# Mutating a minibinder against FlgN

The target is the flagella synthesis protein FlgN from Pseudomonadota.

Target sequence: MKAPPALARLLLGVRADLADYARLRELLQEQFDVALRHDSQQMAETAERISALTAALEARRGERVALAAELLGKDAPVSMQRLVPLVPAPARAALQDWWQTLEALVRECKALNARNCRLMMDQHEIMQRVLHSEVHTYAPT

Starting binder sequence: SRMKKVKKKAKKAVKKYKKKKKKKGEEDDEEEDQMVLFLLLNYFLNMAVFGDDDDAELDAFLKSLLE

Backbone model:
Amino acid sequence: MKAPPALARLLLGVRADLADYARLRELLQEQFDVALRHDSQQMAETAERISALTAALEARRGERVALAAELLGKDAPVSMQRLVPLVPAPARAALQDWWQTLEALVRECKALNARNCRLMMDQHEIMQRVLHSEVHTYAPT
Amino acid sequence: SRMKKVKKKAKKAVKKYKKKKKKKGEEDDEEEDQMVLFLLLNYFLNMAVFGDDDDAELDAFLKSLLE
Repeated sequence: MKAPPALARLLLGVRADLADYARLRELLQEQFDVALRHDSQQMAETAERISALTAALEARRGERVALAAELLGKDAPVSMQRLVPLVPAPARAALQDWWQTLEALVRECKALNARNCRLMMDQHEIMQRVLHSEVHTYAPT
Repeated sequence: SRMKKVKKKAKKAVKKYKKKKKKKGEEDDEEEDQMVLFLLLNYFLNMAVFGDDDDAELDAFLKSLLE
């Protein structure tokens, strides 16, 4: 019934990722709306929050690799199939549900990020046209 | 911290973009420069978190701005 300290830390990391990816999804949804409104101040604030989550998620991935090496051996790949047997039987279904939810959140965040990048690339191209003034027929003559 | 390095790398890339515009005689525009910064930060999100280098459109766009 006891879990090793490294396993407990790894499970807490998965739960933290669930919260952070859910928050990232919210921020990516906000980024799209803010970009459409051209709200420069809000865009900068949203970008700071996304950057902070990026750093946290990257750091936690590094910690997860180290904890998995302690639990599974340093050459073993990290996978849910290898981690589930280490978890006490009453908690295995919850861990599997957490992982499925996490995978869905990751897919959503990837899609939202790609959509946001396409919007910003389109906006940049519009700005380029305005800044370079490629159309000279606006003046009535 | 890691985030400080990412921000520094993104700001350096924006400086390179601004120098390229100056060489071409193009005007400096703060809103445009901020948009490039935001795109770079979302690009780093892809690389650092998702490990996805399959966004060829974003990659080509950034390369055209910086090279």

All structures and binding outcomes here are computed predictions, not laboratory measurements.

## Mutant 1

Looking at Leu37→Arg and Leu39→Gln in the binder's second helix, the predicted binding verdict is favorable. Leu37 has no steady contact, whereas Arg37 rests against target Ala47 and forms a salt bridge with target Glu48. Gln39 keeps target Met120 but gives up Cys117 and Met121. The new charge pair may outweigh that loss, though neither mutation is tested alone. This mutant becomes the current lead.

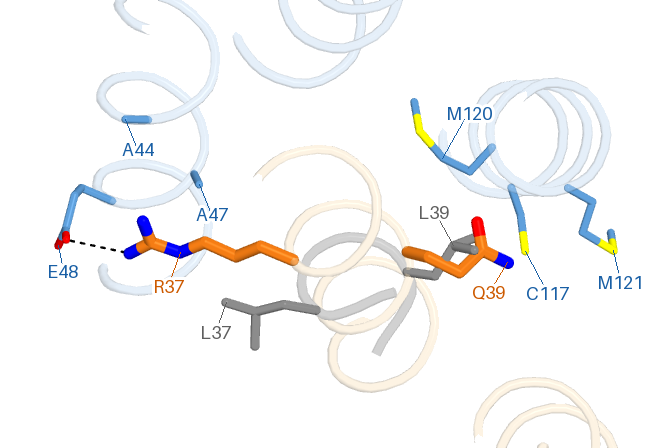
Leu37→Arg and Leu39→Gln near target Ala47, Glu48, Cys117, Met120 and Met121, with old side chains gray, new ones orange and target residues blue. Here and below, any dashes link polar atoms that lie close in one sampled model; the text counts only contacts that most of the models share.

## Mutant 2

Binding to the target, given Glu31→Arg and Phe38→Pro, is predicted to drop sharply. In the current lead, Glu31 hydrogen-bonds to target His38 and Ser40, while Phe38 nestles among target residues including Met43, Ala47 and Met120. The mutant cannot be placed reliably, perhaps because it reverses a charge and puts proline inside helix 2. Neither mutation is kept.

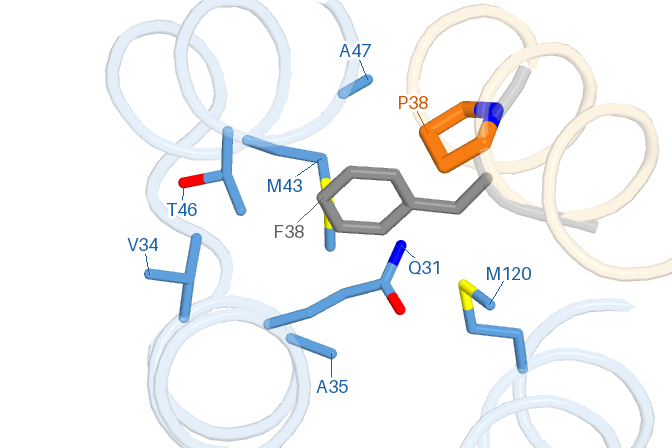
Phe38→Pro with target Gln31, Met43, Ala47 and Met120.

## Mutant 3

In the model, Phe38→Val, Gln39→Leu and Val49→Phe render the binder stickier toward the target. Along helix 2, the smaller Val38 still meets target Met43, Ala47 and Met120, and the restored Leu39 regains target Met121. Phe49 keeps target Tyr21, Thr54 and Leu57 and adds Glu58. A better hydrophobic fit is plausible, but no single mutation can take the credit. This mutant, still carrying Arg37, becomes the current lead.

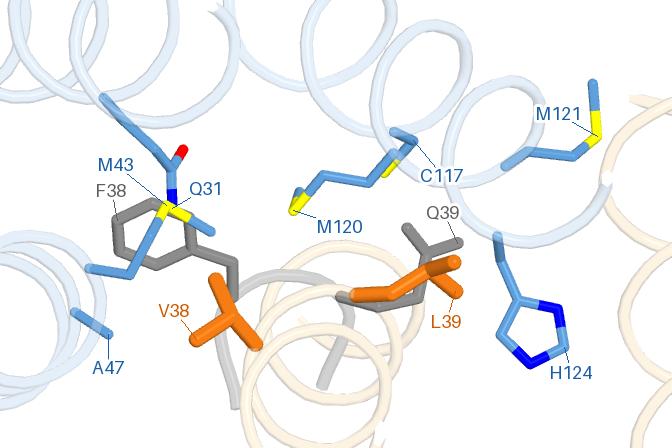
Phe38→Val and Gln39→Leu with target Met43, Ala47, Met120 and Met121.

## Mutant 4

Looking at Met3→Leu and Phe49→Ile, the computed verdict is strongly unfavorable. Leu3, in helix 1, loses target Thr54, and Ile49 loses target Tyr21 and Leu57. New backbone hydrogen bonds apparently cannot replace this packing, and the current lead stands.

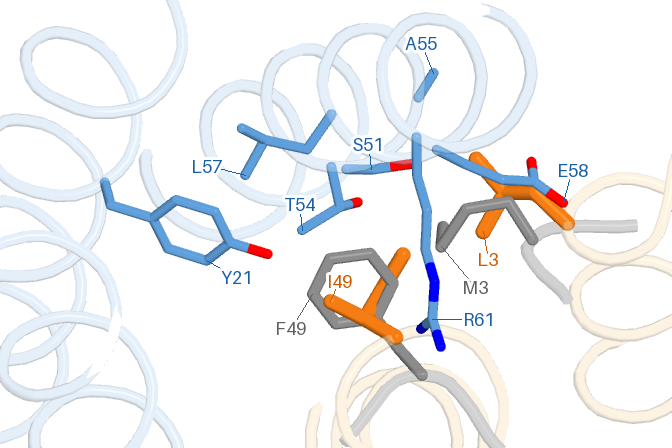
Met3→Leu and Phe49→Ile with target Tyr21, Thr54, Ala55, Leu57 and Glu58.

## Mutant 5

Predicted binding, given Val38→Trp, Leu39→Ile and Leu45→Phe, falls steeply. Trp38 trades target Met120 for Ala44, Ile39 adds target His124, and Phe45 adds target Asn113. However, binder Met3 loses target Thr54, Ala55 and Glu58, suggesting that extra bulk on helix 2 disturbs the fit elsewhere. All three mutations are discarded.

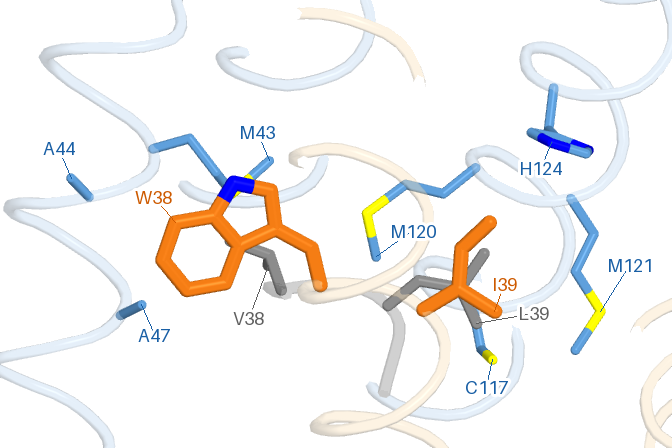
Val38→Trp and Leu39→Ile with target Met43, Ala44, Met120 and His124.

## Mutant 6

In the prediction, Ala13→Phe and Glu26→Asp render the binder much less sticky. Position 13, in helix 1, has no steady target contact before or after. In the following loop, Asp26 loses glutamate's hydrogen bond to target His132, possibly because it is shorter. That alone hardly explains so large a drop. The current lead is unchanged.

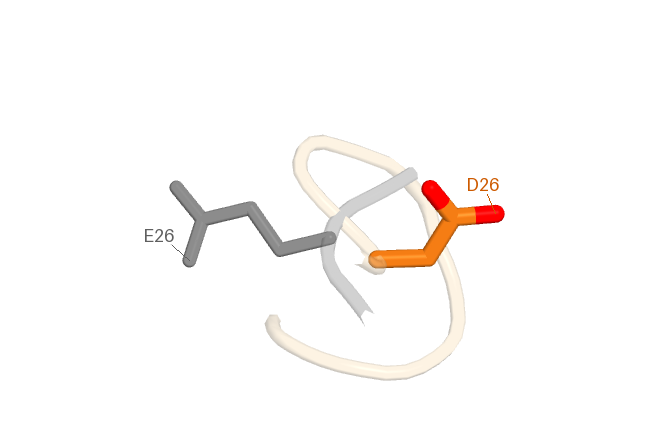
Glu26→Asp, with the old binder laid onto the new pose and no target residue close enough to draw.

## Mutant 7

Looking at Glu26→Asn and Met35→Trp, the predicted verdict is neutral. Asn26 preserves the hydrogen bond to target His132. Trp35, in helix 2, keeps methionine's partners, adds target Ala35, His38 and His124, and hydrogen-bonds to the backbone of target Met120. Losses elsewhere, including binder Glu31's bond to target His38, may offset these gains. The current lead stays.

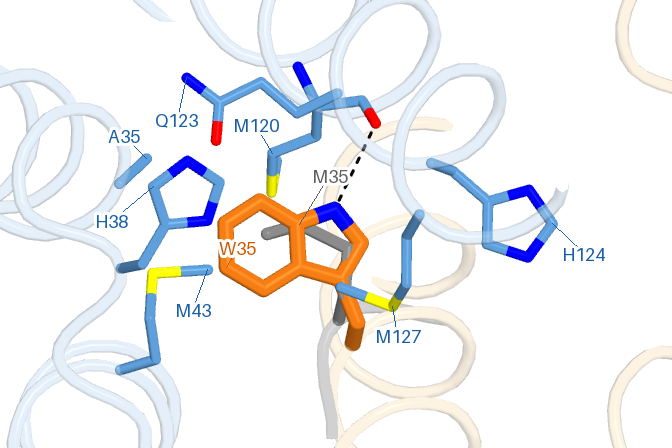
Met35→Trp with target Ala35, His38, Met120, His124 and Met127.

## Mutant 8

Binding, given Met3→Phe, Glu26→Asp and Leu41→Ile, is expected to drop markedly. Phe3 exchanges target Thr54 for Ser51, and Asp26 only grazes target His132, without the hydrogen bond. Ile41, in helix 2, loses leucine's contact with target Ala47. These small losses may add up, and the mutant is set aside.

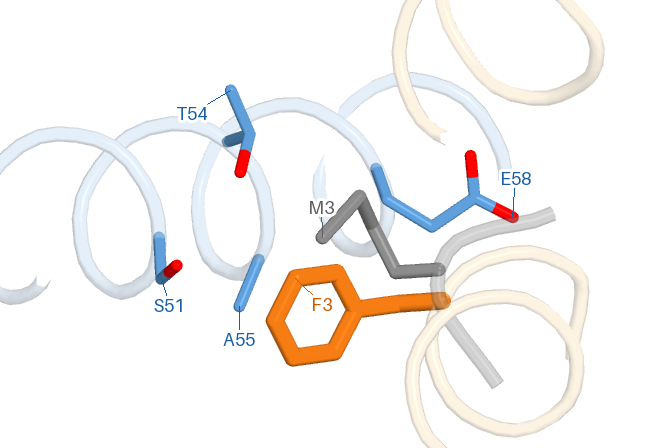
Met3→Phe with target Ser51, Thr54, Ala55 and Glu58.

## Mutant 9

As modelled, Arg2→Lys, Glu32→Asn and Leu45→Phe render the binder far less sticky. Lys2, in helix 1, lacks arginine's salt bridge with target Glu58. Asn32, early in helix 2, loses the hydrogen bonds to target His124 and Gln128, and Phe45 meets target Ser51 instead of Thr54. The shorter side chains at 2 and 32 probably lack the necessary reach. Nothing carries forward.

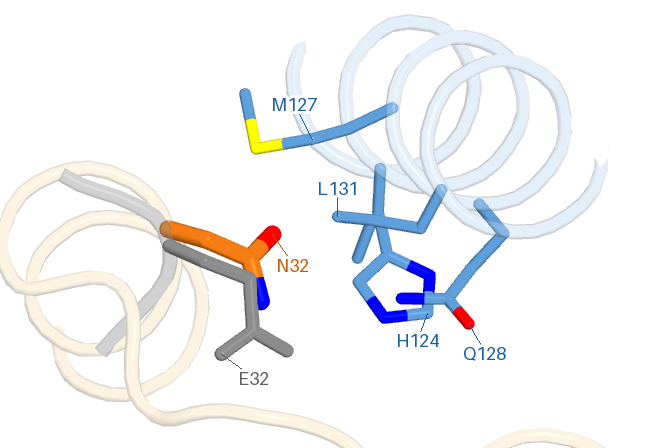
Glu32→Asn with target His124, Met127, Gln128 and Leu131.

## Mutant 10

Looking at Lys7→Leu, Gln34→His and Leu41→Pro, the predicted verdict is very unfavorable. In the current lead, Lys7 on helix 1 just brushes target Ser51, while Gln34 and Leu41 on helix 2 touch target Ala44 and Ala47, respectively. The mutant has no trustworthy pose, so helix disruption by proline is only a suspicion. The current lead holds.

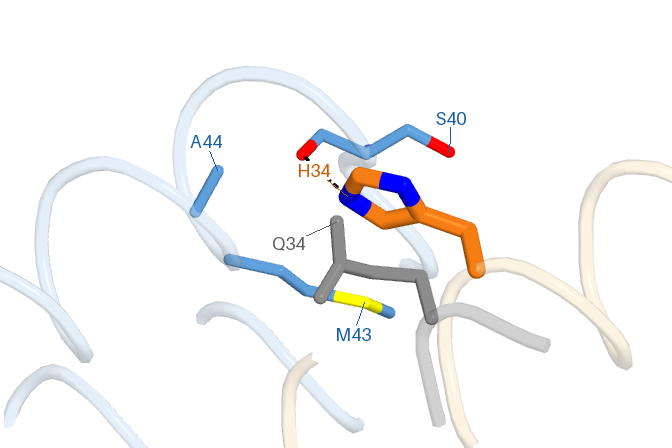
Gln34→His with target Ser40, Met43 and Ala44.

## Mutant 11

Computed binding, given Met35→Phe, Phe49→Leu and Leu58→Asp, drops substantially. Phe35 gains target His124 but loses Met43 and Gln123, while Leu49 keeps most of phenylalanine's partners. Asp58, in helix 3, abandons target Cys117 and Met121, a nonpolar patch that probably suits a charge poorly. The mutant is discarded.

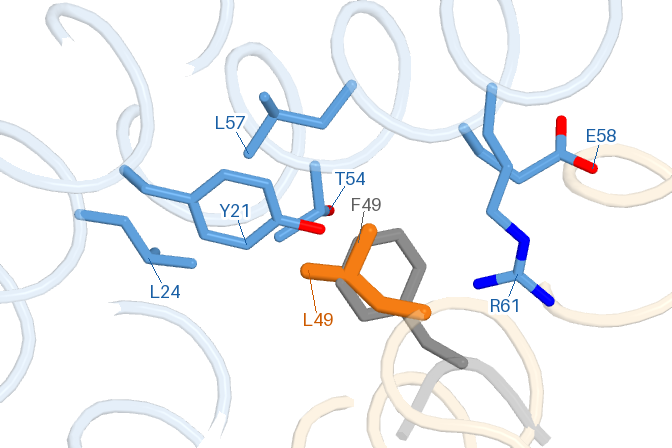
Phe49→Leu with target Tyr21, Thr54, Leu57 and Arg61.

## Mutant 12

In the model, Val38→Trp, Phe49→Ile and Leu58→Ile leave the binder much less sticky. Trp38 again loses target Met120, Ile49 retains only target Thr54, and Ile58 exchanges target Cys117 for Ala114 and Arg118. Thinner packing at binder position 49 may contribute, as in mutant 4. The current lead remains.

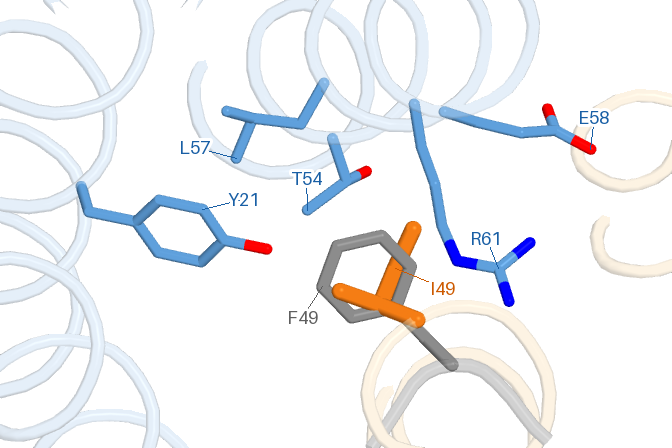
Phe49→Ile with target Tyr21, Thr54, Leu57 and Glu58.

## Mutant 13

Looking at Gln34→Asn, Met35→Phe and Phe50→Val, the computed verdict is heavily unfavorable. In the current lead, Met35 lies among target methionines, and Phe50, at the end of helix 2, covers target Cys109, Lys110 and Asn113. Valine may be too small for that surface, but without a dependable pose the cause stays uncertain. None is kept.

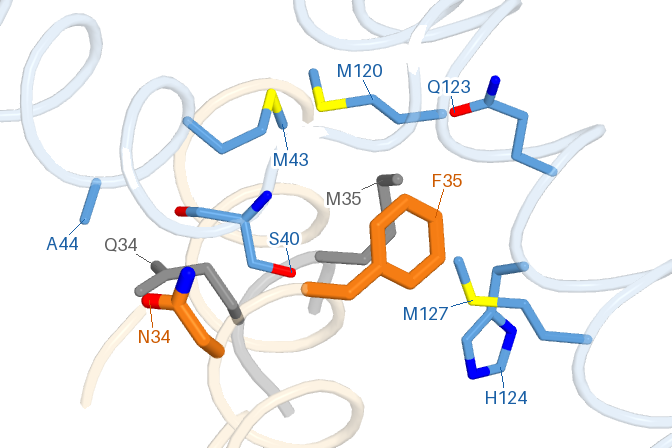
Gln34→Asn and Met35→Phe, laid onto the earlier design's pose, with target Met43, Ala44, Met120 and Met127.

## Mutant 14

Binding, given Asn42→Thr and Leu45→Asn, is predicted to fall sharply. Thr42, midway along helix 2, loses the hydrogen bonds to target Gln31 and Asn113, and the polar Asn45 loses target Thr54. The binder shifts, and although its Asn46 now bonds to target Asn113, the original pair seems to seat the helix better. The current lead stands.

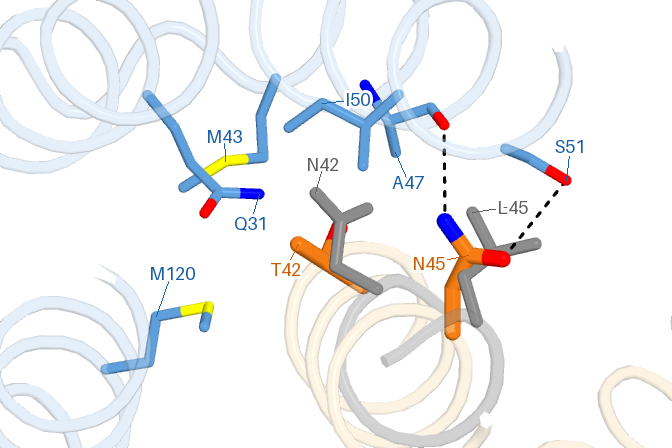
Asn42→Thr and Leu45→Asn, with the old binder laid onto the new pose, near target Gln31, Met43, Ile50 and Ser51.

## Mutant 15

In the prediction, Phe50→Val and Leu58→Met render the binder far less sticky. Val50 keeps target Lys110 but loses Cys109 and Asn113, while Met58 exchanges target Met121 for Ala114. Both replacements are hydrophobic, so size and shape probably matter too. Neither carries forward.

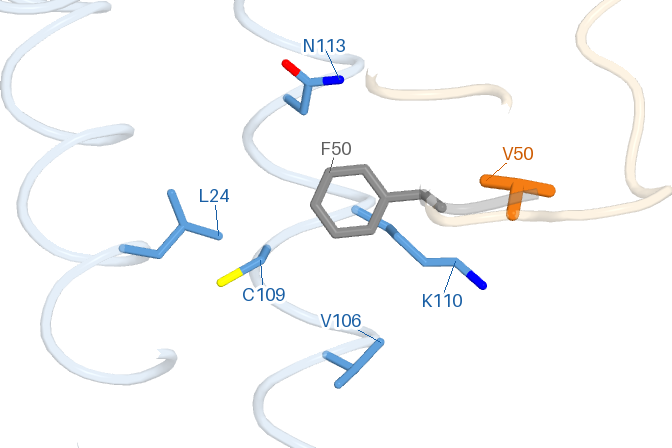
Phe50→Val with target Cys109, Lys110 and Asn113.

## Mutant 16

Looking at Glu26→Asn and Phe49→Ser, the predicted verdict is strongly unfavorable. The small, polar Ser49 gives up all of phenylalanine's packing, and Asn26 this time loses target His132. Because Asn26 also appears in the neutral mutant 7, serine is the likelier cause. The mutant is set aside.

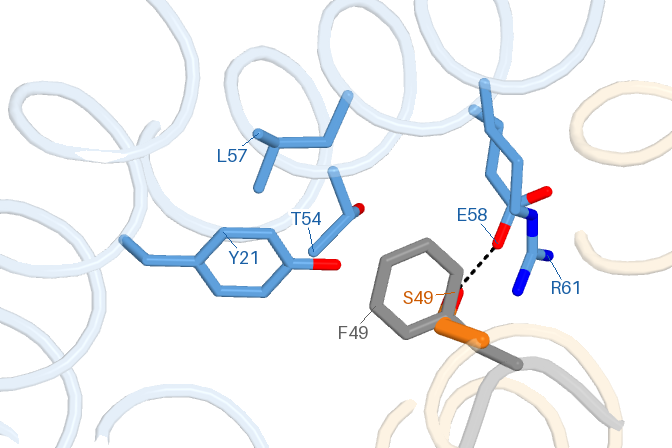
Phe49→Ser with target Tyr21, Thr54, Leu57, Glu58 and Arg61.

## What FlgN wants from a binder

The best design is mutant 3, with a confidently modelled interface and far better predicted binding than the start. Its net mutations are Leu37→Arg, Phe38→Val and Val49→Phe, although Arg37 has no steady target contact in the final complex.

Final sequence: SRMKKVKKKAKKAVKKYKKKKKKKGEEDDEEEDQMVRVLLLNYFLNMAFFGDDDDAELDAFLKSLLE

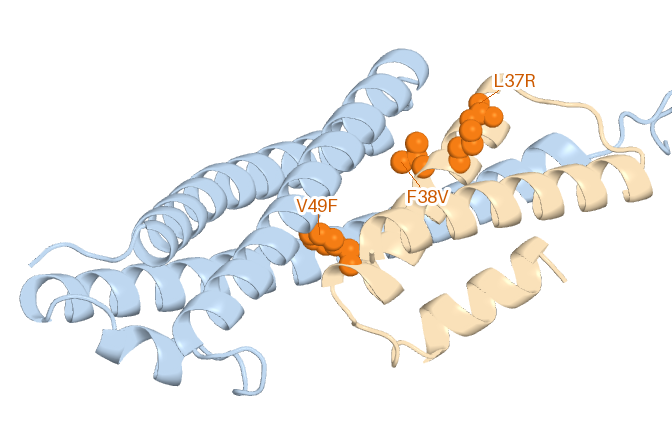
The whole final complex, with the target pale blue, the binder pale orange and side chains that differ from the start as orange spheres.

The predictions favor an interface built around binder helix 2. It offers aromatic Phe49 to target Tyr21 and Leu57, and aromatic Phe50 to target Cys109 and Lys110. Moderately sized nonpolar residues at binder positions 35, 38 and 39 meet the target's methionines, with room for tryptophan at 35. Binder Met3, Leu41, Leu45 and Leu58 extend the packing.

The favored polar contacts pair binder Asn42 with target Gln31 and Asn113, binder Glu32 with target His124 and Gln128, binder Glu26 with target His132, and binder Arg2 with target Glu58.

In the binder, the predictions disfavor proline in helix 2, smaller residues at 49 or 50, tryptophan at 38, phenylalanine or asparagine at 45, and aspartate at 26 or 58. Every mutant combines mutations, so each preference for a single position remains an inference.